# Substitutions in an antibody Fv directed at bacterial 50S ribosomal protein L29

The binder covered a largely helical surface of bacterial 50S ribosomal protein L29, comprising the N-terminal segment, the helices that follow it and part of a later helix. This surface mixed aliphatic side chains with acidic and basic ones. All structures and binding effects described here were predicted by models, and none was measured experimentally.

Target sequence: MTMKLRKNDLLEIKKGGLTAIVAKLTQLQVERAKLAGLKMKNELKNLREPKVIRRAIAQLQTLISQVKEIK

Starting Fv: VH: QVQLQQPGAELVKPGASVKVSCKASGYDFTDDYMYWVKQRPGQGLEWIGRIFPGDGEVNYNQKFKGKATLTVDKSSSTAYMQLSSLTSEDSAVYYCAIDGGGLFRYMKYWGQGTSVTVSS VL: DIVMTQSQKFMSTSVGDRVSVTCKASQNINSNLAWYQQKPGQSPKALIYSALIRPSGVPDRFTGSGSGTDFTLTISNVQSEDLAEYFCQQSSNLPLTFGAGTKLELK

Here is the predicted structure of the unmutated complex.
């Protein structure tokens, strides 16, 4: 079970630059909101997805901070 | 190394069923969705559905509900797609593929494809 | 279902050229787009995901761009091995849907 973005995934995303990192973060934030809505309605089928998405969002937020500090 | 092993061909009669296997190796089989895709000769790609081997969750393209059934056998790291009530429209190459990490919804690793031919 | 449109079925090019393959979504999909390459008799191969990101092992002459509804795969310095069919795929909503493909041919 993948509990976070793998190191190679993060390297691939980073090579796309800040634009790619923010786009992926936005995609995951939209998906997180969708899953929260399903959970509120007791319709969430995949209980692992909220935790995986939360972890990945945190990893991308850290990556954004790192990229911005290099300047 | 991630590998997805599919039989090369299946020859079947109209009205019968066929079960296409996809044996996975080189990663934790329970970690990512397994996707199934149809391609007819000279045609584009059609998404059939996906299954999460960890808990058996399945999502079908509505077009293939009743036609395709997705299952897994975790002990052998093998995914299966059964096609029922076969017609000539089911003759195609069928791929299994793995999601690029469960978060990306793109097919990172692909099997070689199974050519299903429906003929009398 | 989100319809993905690749308006060019065929494109002619020469080795060393720069070519762009386009793809349009019937609704906003943000950056939820992948590109695949398929050569005759082979499985598709992922070239780009999330509109912009290149998987490891894909040559950097392949670049993706766009967001929203309009997307482009650009191949700089085309090589003979790049002659293939190219498909886009949206990853925003299930069912996942593909463009009809664009075949890249030598002049």
């Amino acid at each position: 079970m993948t509990m976070k973005l793998r190191k190679n995934d993060l390297l691939e995303i980073k090579k796309g630059g800040l634009t790619a990192i923010v786009a992926k973060l936005t995609q995951l934030q939209v998906e997180r909101a969708k899953l929260a809505g399903l959970k509120m309605k007791n319709e969430l089928k995949n209980l692992r997805e909220p935790k995986v998405i939360r972890r990945a969002i945190a990893q991308l937020q850290t990556l954004i901070s790192q990229v911005k500090e290099i300047k | 190394q991630v590998q997805l092993q599919q039989p090369g061909a299946e020859l079947v009669k109209p009205g019968a069923s066929v079960k296409v296997s996809c044996k996975a190796s080189g990663y934790d089989f329970t970690d990512d969705y397994m996707y199934w895709v149809k391609q007819r000769p000279g045609q584009g790609l059609e998404w059939i559905g996906r299954i999460f081997p960890g808990d058996g969750e399945v999502n079908y393209n509505q077009k293939f509900k009743g036609k395709a059934t997705l299952t897994v056998d975790k002990s052998s790291s093998t995914a299966y797609m059964q096609l029922s009530s076969l017609t000539s429209e089911d003759s195609a190459v069928y791929y299994c593929a793995i999601d690029g990490g469960g978060l990306f919804r793109y097919m990172k690793y692909w099997g070689q494809g199974t050519s299903v031919t429906v003929s009398s | 279902d989100i319809v993905m449109t690749q308006s060019q079925k065929f494109m002619s090019t020469s080795v060393g050229d720069r070519v762009s393959v386009t793809c349009k979504a019937s609704q906003n999909i943000n950056s939820n787009l992948a590109w695949y390459q398929q050569k005759p008799g082979q499985s598709p191969k992922a070239l780009i995901y999330s509109a912009l990101i290149r998987p490891s092992g894909v040559p950097d002459r392949f670049t993706g761009s766009g967001s929203g509804t309009d997307f482009t795969l650009t191949i700089s310095n085309v090589q003979s091995e790049d002659l293939a069919e190219y498909f886009c795929q949206q990853s925003s909503n299930l069912p996942l849907t593909f463009g009809a493909g664009t075949k890249l041919e030598l002049k």

Binder residues are labelled HC (heavy chain) or LC (light chain), and residues without a label belong to the target. Numbering is sequential along each chain and does not follow an antibody scheme. Each candidate carried a single substitution in the running best, which at first was the starting Fv.

## Phenylalanine in place of LC Leu52

With phenylalanine in place of LC Leu52, predicted affinity was maintained relative to the running best. The leucine, in CDR-L2, lay against target Thr19 and Ala20, and the aromatic ring covered the same residues. The larger group gained no new partner, while HC Leu103 lost contact with Leu5 and HC Phe104 with Asp9. The starting Fv remained the running best.

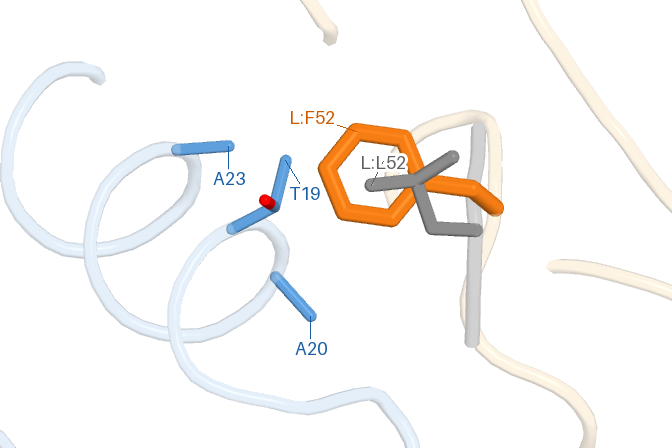
Phenylalanine in place of LC Leu52 near target Thr19, Ala20 and Ala23, with the old side chain in gray, the new one in orange and target residues in blue. In every panel, a dashed line is a polar contact in that particular model; the text follows the consensus of the predictions, so the two can differ.

## Methionine in place of HC Phe104

In the variant with methionine in place of HC Phe104, modelled recognition of the target was intact. The CDR-H3 phenylalanine had touched Leu5, Asp9, Ile13 and Lys24, of which methionine retained only Asp9. Hydrophobic contacts elsewhere were rearranged, and salt bridges appeared from HC Arg105 to Glu49 and from HC Lys108 to Asp9. These may have compensated, suggesting that the ring was dispensable despite its broad footprint. Methionine was not retained.

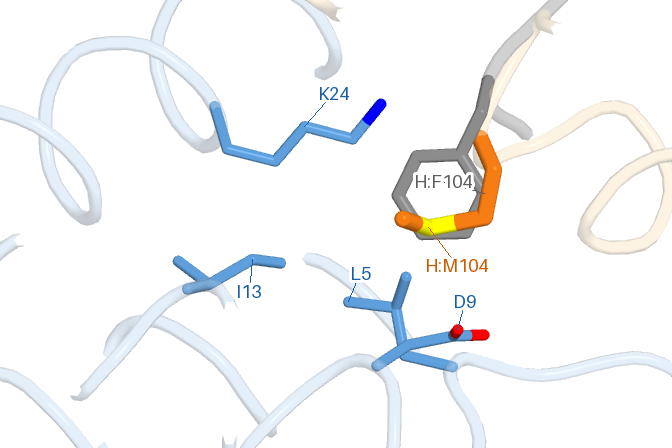
Methionine in place of HC Phe104, with target Leu5, Asp9, Ile13 and Lys24.

## Isoleucine in place of LC Ser31

The candidate with isoleucine in place of LC Ser31 was predicted to perform better than the running best. The CDR-L1 serine had only grazed Ala23, whereas isoleucine rested against both Ala23 and Gln27. An alanine methyl group and the methylenes of glutamine offer a shallow nonpolar surface, and covering it probably outweighed the packing lost at HC Leu103, HC Phe104 and LC Asn32. This candidate became the running best.

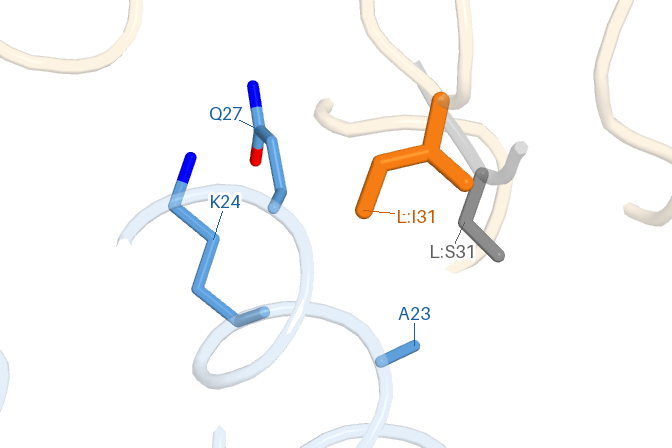
Isoleucine in place of LC Ser31, with target Ala23, Lys24 and Gln27.

## Tyrosine in place of HC Asp31

Tyrosine in place of HC Asp31 seemed to diminish predicted affinity. The backbone of this CDR-H1 aspartate had formed a hydrogen bond with Thr2, whereas tyrosine made only marginal contact with Met1 and Thr2. LC Tyr49 also lost its packing against Glu12. Either loss may have contributed, and the ring found no snug site in return. The substitution was discarded.

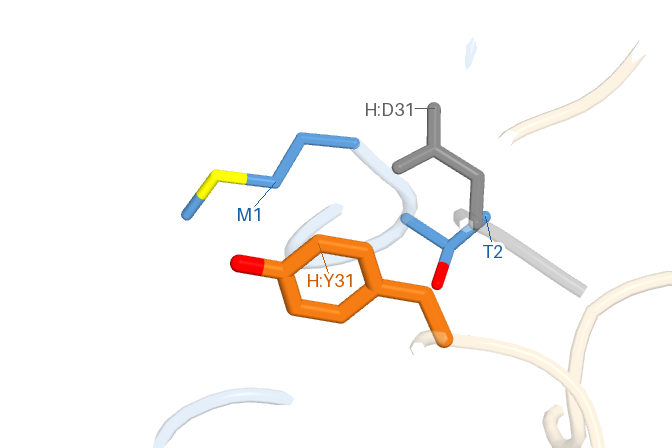
Tyrosine in place of HC Asp31, with target Met1 and Thr2.

## Proline in place of HC Asp32

Proline in place of HC Asp32 left computed binding about level with the running best. The aspartate had made a hydrogen bond to Thr2 and a salt bridge to Arg6, while proline had no persistent partner. The bridge between HC Lys108 and Glu12 also disappeared. However, neighbouring HC Asp31 gained hydrogen bonds to Thr2, which may have offset these losses. Aspartate was kept.

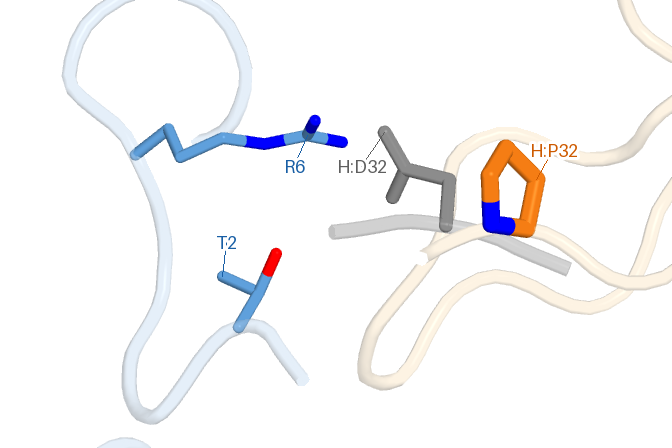
Proline in place of HC Asp32, with target Thr2 and Arg6.

## Leucine in place of LC Ile31

Introduced into the running best, leucine in place of LC Ile31 produced a predicted loss in binding. Leucine still met Ala23 but no longer lay against Gln27, and the binder shifted on the target. New salt bridges to Arg6 and Glu49 accompanied the loss of other contacts, including the hydrogen bond from LC Ser50 to Lys24. Because the two side chains are isomers, the result pointed to shape: branching closer to the backbone probably suited this surface better. Isoleucine stayed.

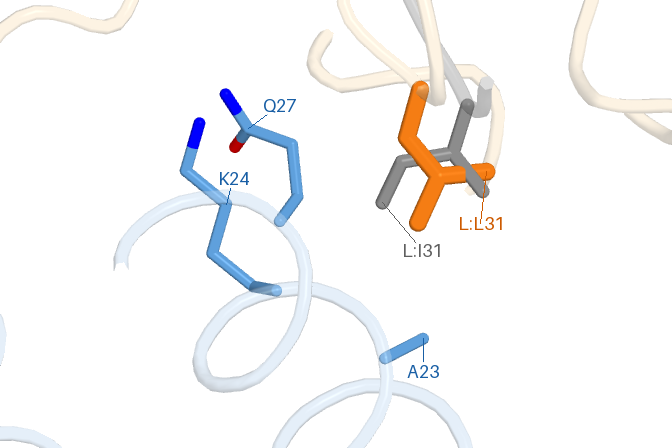
Leucine in place of LC Ile31, with target Ala23, Lys24 and Gln27.

## Asparagine in place of LC Ile31

Following substitution of asparagine for LC Ile31, predicted affinity fell far below that of the running best. Close packing against Ala23 and Gln27 gave way to glancing contact. A polar amide is costly to shield from water unless it finds a hydrogen-bond partner, and none was evident here. New heavy-chain contacts with Met3 and Arg48 apparently did not compensate, and isoleucine was again retained.

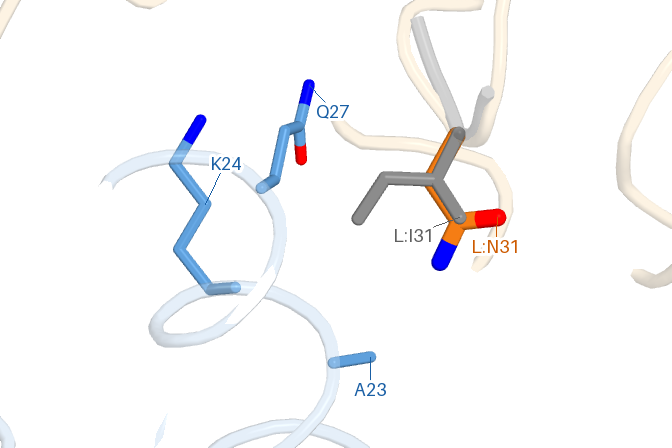
Asparagine in place of LC Ile31, with target Ala23, Lys24 and Gln27.

## Alanine in place of LC Ser56

With alanine in place of LC Ser56, predicted recognition of the target was essentially unchanged. Removing the hydroxyl eliminated side-chain hydrogen bonds to Asn8 and Glu12, but the backbone bond to Glu12 survived. HC Arg105 paired with Glu31, and LC Asn32 regained its packing against Gln27. The hydroxyl therefore appeared to add little, or to be readily compensated. The running best was unaltered.

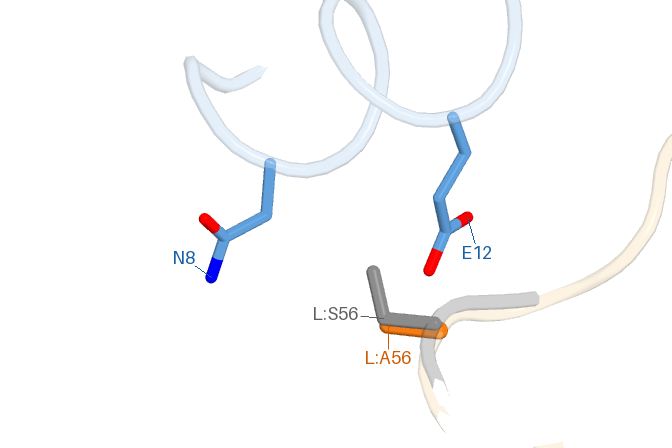
Alanine in place of LC Ser56, with target Asn8 and Glu12.

## Arginine in place of HC Lys108

The variant with arginine in place of HC Lys108 outperformed the running best in the predictions. Both residues formed a salt bridge from CDR-H3 to Glu12, but the planar guanidinium group can engage a carboxylate more extensively than an amino group can. HC Leu103 also gained contact with Leu28 and Ile53, although it lost its backbone hydrogen bond to Lys24. The gain could have reflected better charge pairing, the altered loop packing or both. Arginine was carried forward alongside LC Ile31.

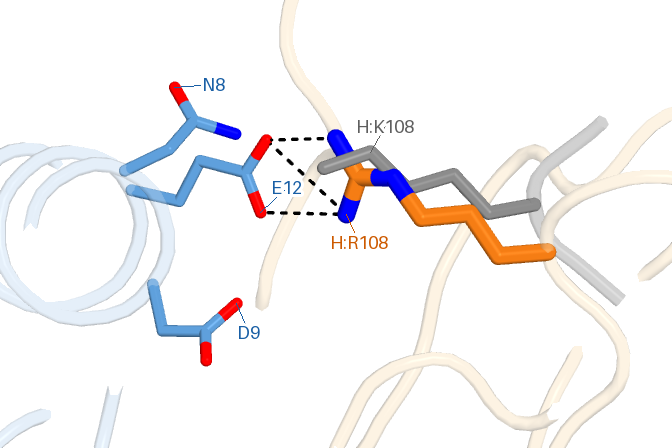
Arginine in place of HC Lys108, with target Asn8, Asp9 and Glu12.

## Tyrosine in place of HC Arg105

Tyrosine in place of HC Arg105 appeared to weaken modelled affinity. The arginine had formed a salt bridge with Glu49, and in some earlier models with Glu31, whereas tyrosine merely lay against Glu31. A neutral ring probably complemented these acidic residues less well, despite contacts gained elsewhere with Thr2, Lys24 and Arg48. Arginine was kept.

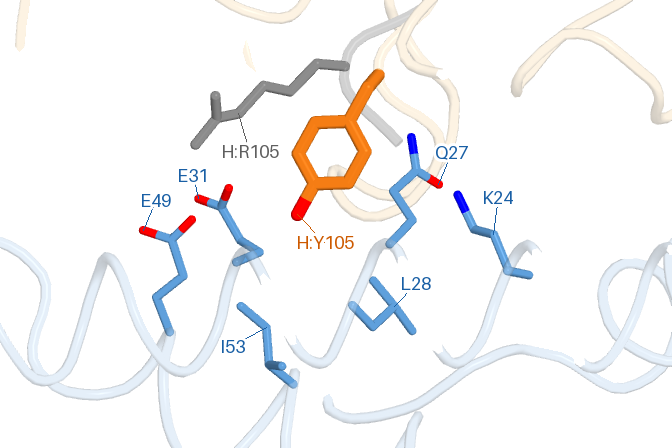
Tyrosine in place of HC Arg105, with target Lys24, Gln27, Leu28, Glu31, Glu49 and Ile53.

## Isoleucine in place of LC Leu52

Isoleucine in place of LC Leu52 brought predicted binding down relative to the running best. Both side chains contacted Ala20, so the local contacts did not explain the decline. Elsewhere, HC Leu103 exchanged Leu28 for Leu5, and the heavy chain gained contacts with Met3 and Arg48. Since phenylalanine had been tolerated, branching next to the backbone may have been unfavorable here. The substitution was not adopted.

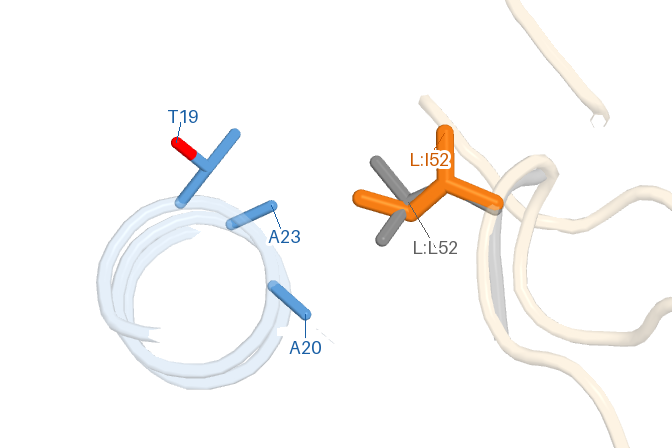
Isoleucine in place of LC Leu52, with target Thr19, Ala20 and Ala23.

## Tryptophan in place of LC Arg54

Placed in the running best, tryptophan in place of LC Arg54 reduced computed binding. Neither CDR-L2 residue did more than brush Glu12, and the only other change was a new contact between HC Tyr33 and Met3. The contacts thus gave no clear cause, although removing a positive charge near an acidic patch was one possibility. Arginine remained.

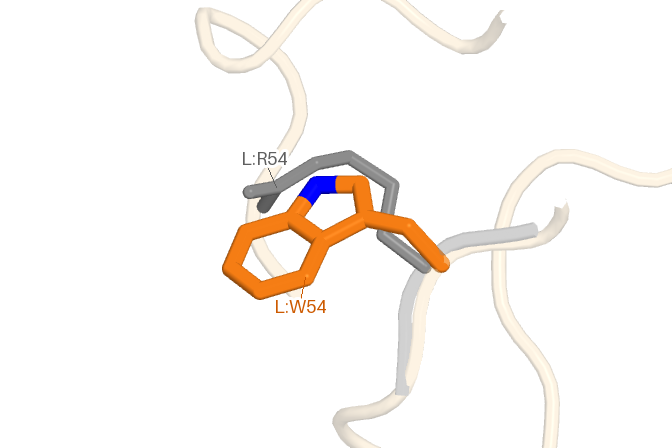
Tryptophan in place of LC Arg54, with no target residue near enough to be drawn.

## Arginine in place of LC Tyr49

Predicted affinity decreased with arginine in place of LC Tyr49. This framework tyrosine had both lain against Glu12 and formed a hydrogen bond with it. Arginine instead made salt bridges to Asp9 and Glu12, while HC Leu103 traded Ile53 for Leu5. With HC Arg108 already paired to Glu12, another cation may have been worth less than the ring it replaced. Tyrosine was retained.

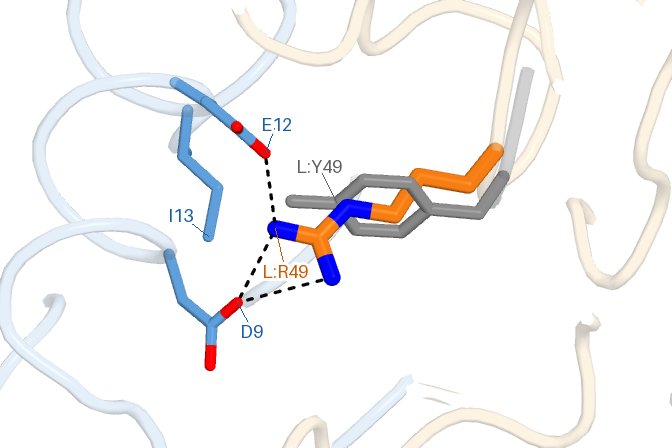
Arginine in place of LC Tyr49, with target Asp9, Glu12 and Ile13.

## Phenylalanine in place of HC Asp31

In the variant with phenylalanine in place of HC Asp31, computed recognition was preserved. In this background, aspartate made only slight contact with Met1, Thr2 and Arg6, as did phenylalanine. HC Leu103 lost Leu28 but gained Leu5 and its backbone hydrogen bond to Lys24. Neither aromatic residue tried here had found a close fit, and the poorer result for tyrosine may have reflected its hydroxyl or the earlier background. The running best stood.

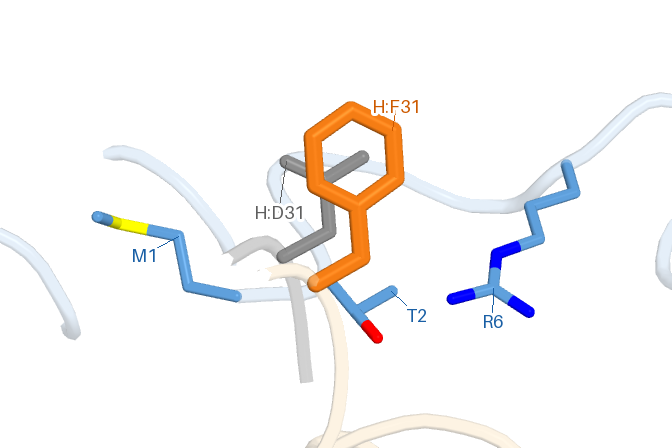
Phenylalanine in place of HC Asp31, with target Met1, Thr2 and Arg6.

## Glycine in place of LC Pro55

The candidate with glycine in place of LC Pro55 was predicted to perform worse than the running best. Both residues lay at the fringe of contact with Glu12, and HC Leu103 exchanged Leu28 for Leu5. Direct contacts explained little, but replacing a rigid residue with a flexible one may have loosened CDR-L2, whose neighbouring residues engaged Glu12. Proline was kept.

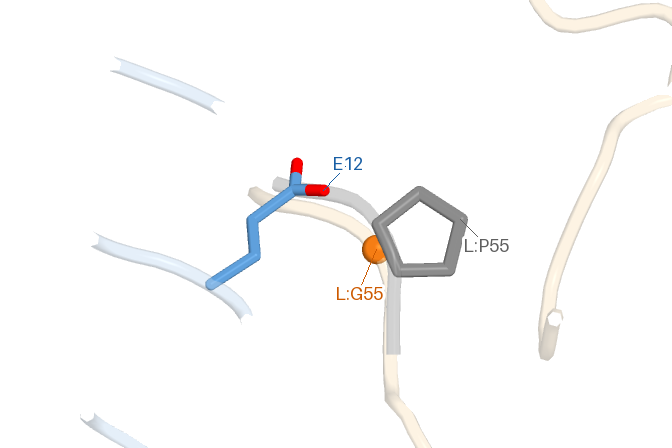
Glycine in place of LC Pro55, with target Glu12.

## Serine in place of HC Phe104

Serine in place of HC Phe104 seemed to enhance predicted affinity. The ring had rested against Leu5, Asp9 and Lys24, whereas serine formed a hydrogen bond with Lys24. The backbone of HC Gly102 gained hydrogen bonds to Asp9 and Lys24, and HC Leu103 contacted Leu5 while releasing Ile53. The small side chain probably allowed the loop backbone to reach these charged residues, which neither phenylalanine nor the still bulky methionine had achieved. Serine was carried forward.

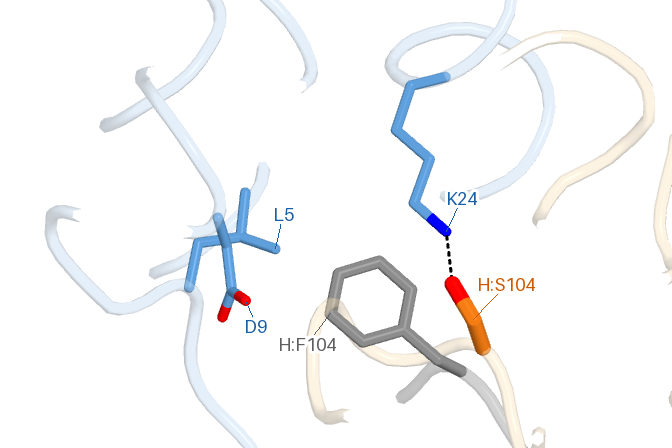
Serine in place of HC Phe104, with target Leu5, Asp9 and Lys24.

## The final design

The best design overall combined LC Ile31, HC Arg108 and HC Ser104. It was predicted to bind far better than the starting Fv, and its interface was modelled with confidence.

Final Fv: VH: QVQLQQPGAELVKPGASVKVSCKASGYDFTDDYMYWVKQRPGQGLEWIGRIFPGDGEVNYNQKFKGKATLTVDKSSSTAYMQLSSLTSEDSAVYYCAIDGGGLSRYMRYWGQGTSVTVSS VL: DIVMTQSQKFMSTSVGDRVSVTCKASQNININLAWYQQKPGQSPKALIYSALIRPSGVPDRFTGSGSGTDFTLTISNVQSEDLAEYFCQQSSNLPLTFGAGTKLELK

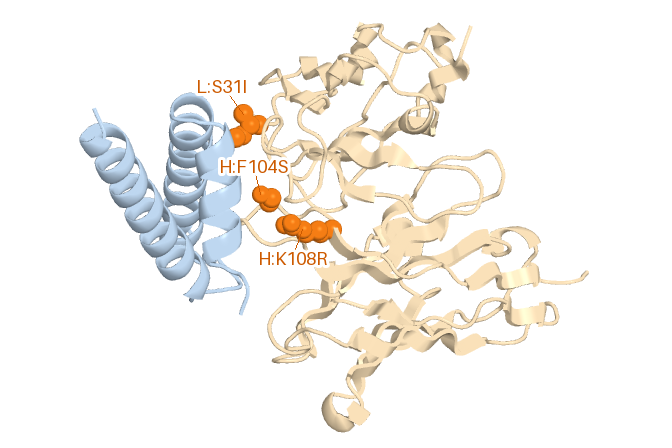
The final complex, with the target in pale blue, the binder in pale orange and the side chains that differ from the starting Fv as orange spheres.

## What the predictions favored on this target

The modelled interface centred on a charged patch formed by target Asp9, Glu12 and Lys24. The predictions favored arginine at HC 108 and tyrosine at LC 49 against Glu12, supported by the backbone of LC Ser56. At HC 104 they favored a small polar side chain, with Lys24 engaged by HC Ser104, LC Ser50 and the CDR-H3 backbone, which also reached Asp9.

Nonpolar contacts flanked this patch. Isoleucine was preferred at LC 31 over Ala23 and Gln27, while leucine or phenylalanine suited LC 52 over Ala20. HC Leu103 against Leu5, Leu28 and Val52, and LC Ile53 against Glu12 and Ile13, also contributed to the final interface but were never varied. The side chains of HC Asp32 and LC Ser56 appeared replaceable despite their polar contacts.

The predictions disfavored asparagine or leucine at LC 31, isoleucine at LC 52, arginine at LC 49 and glycine at LC 55. They also argued against replacing HC Arg105 or LC Arg54 with the aromatic residues tried, and rings at HC 31 offered no advantage. Overall, they favored side chains matched to the local shape and polarity over added bulk or charge alone.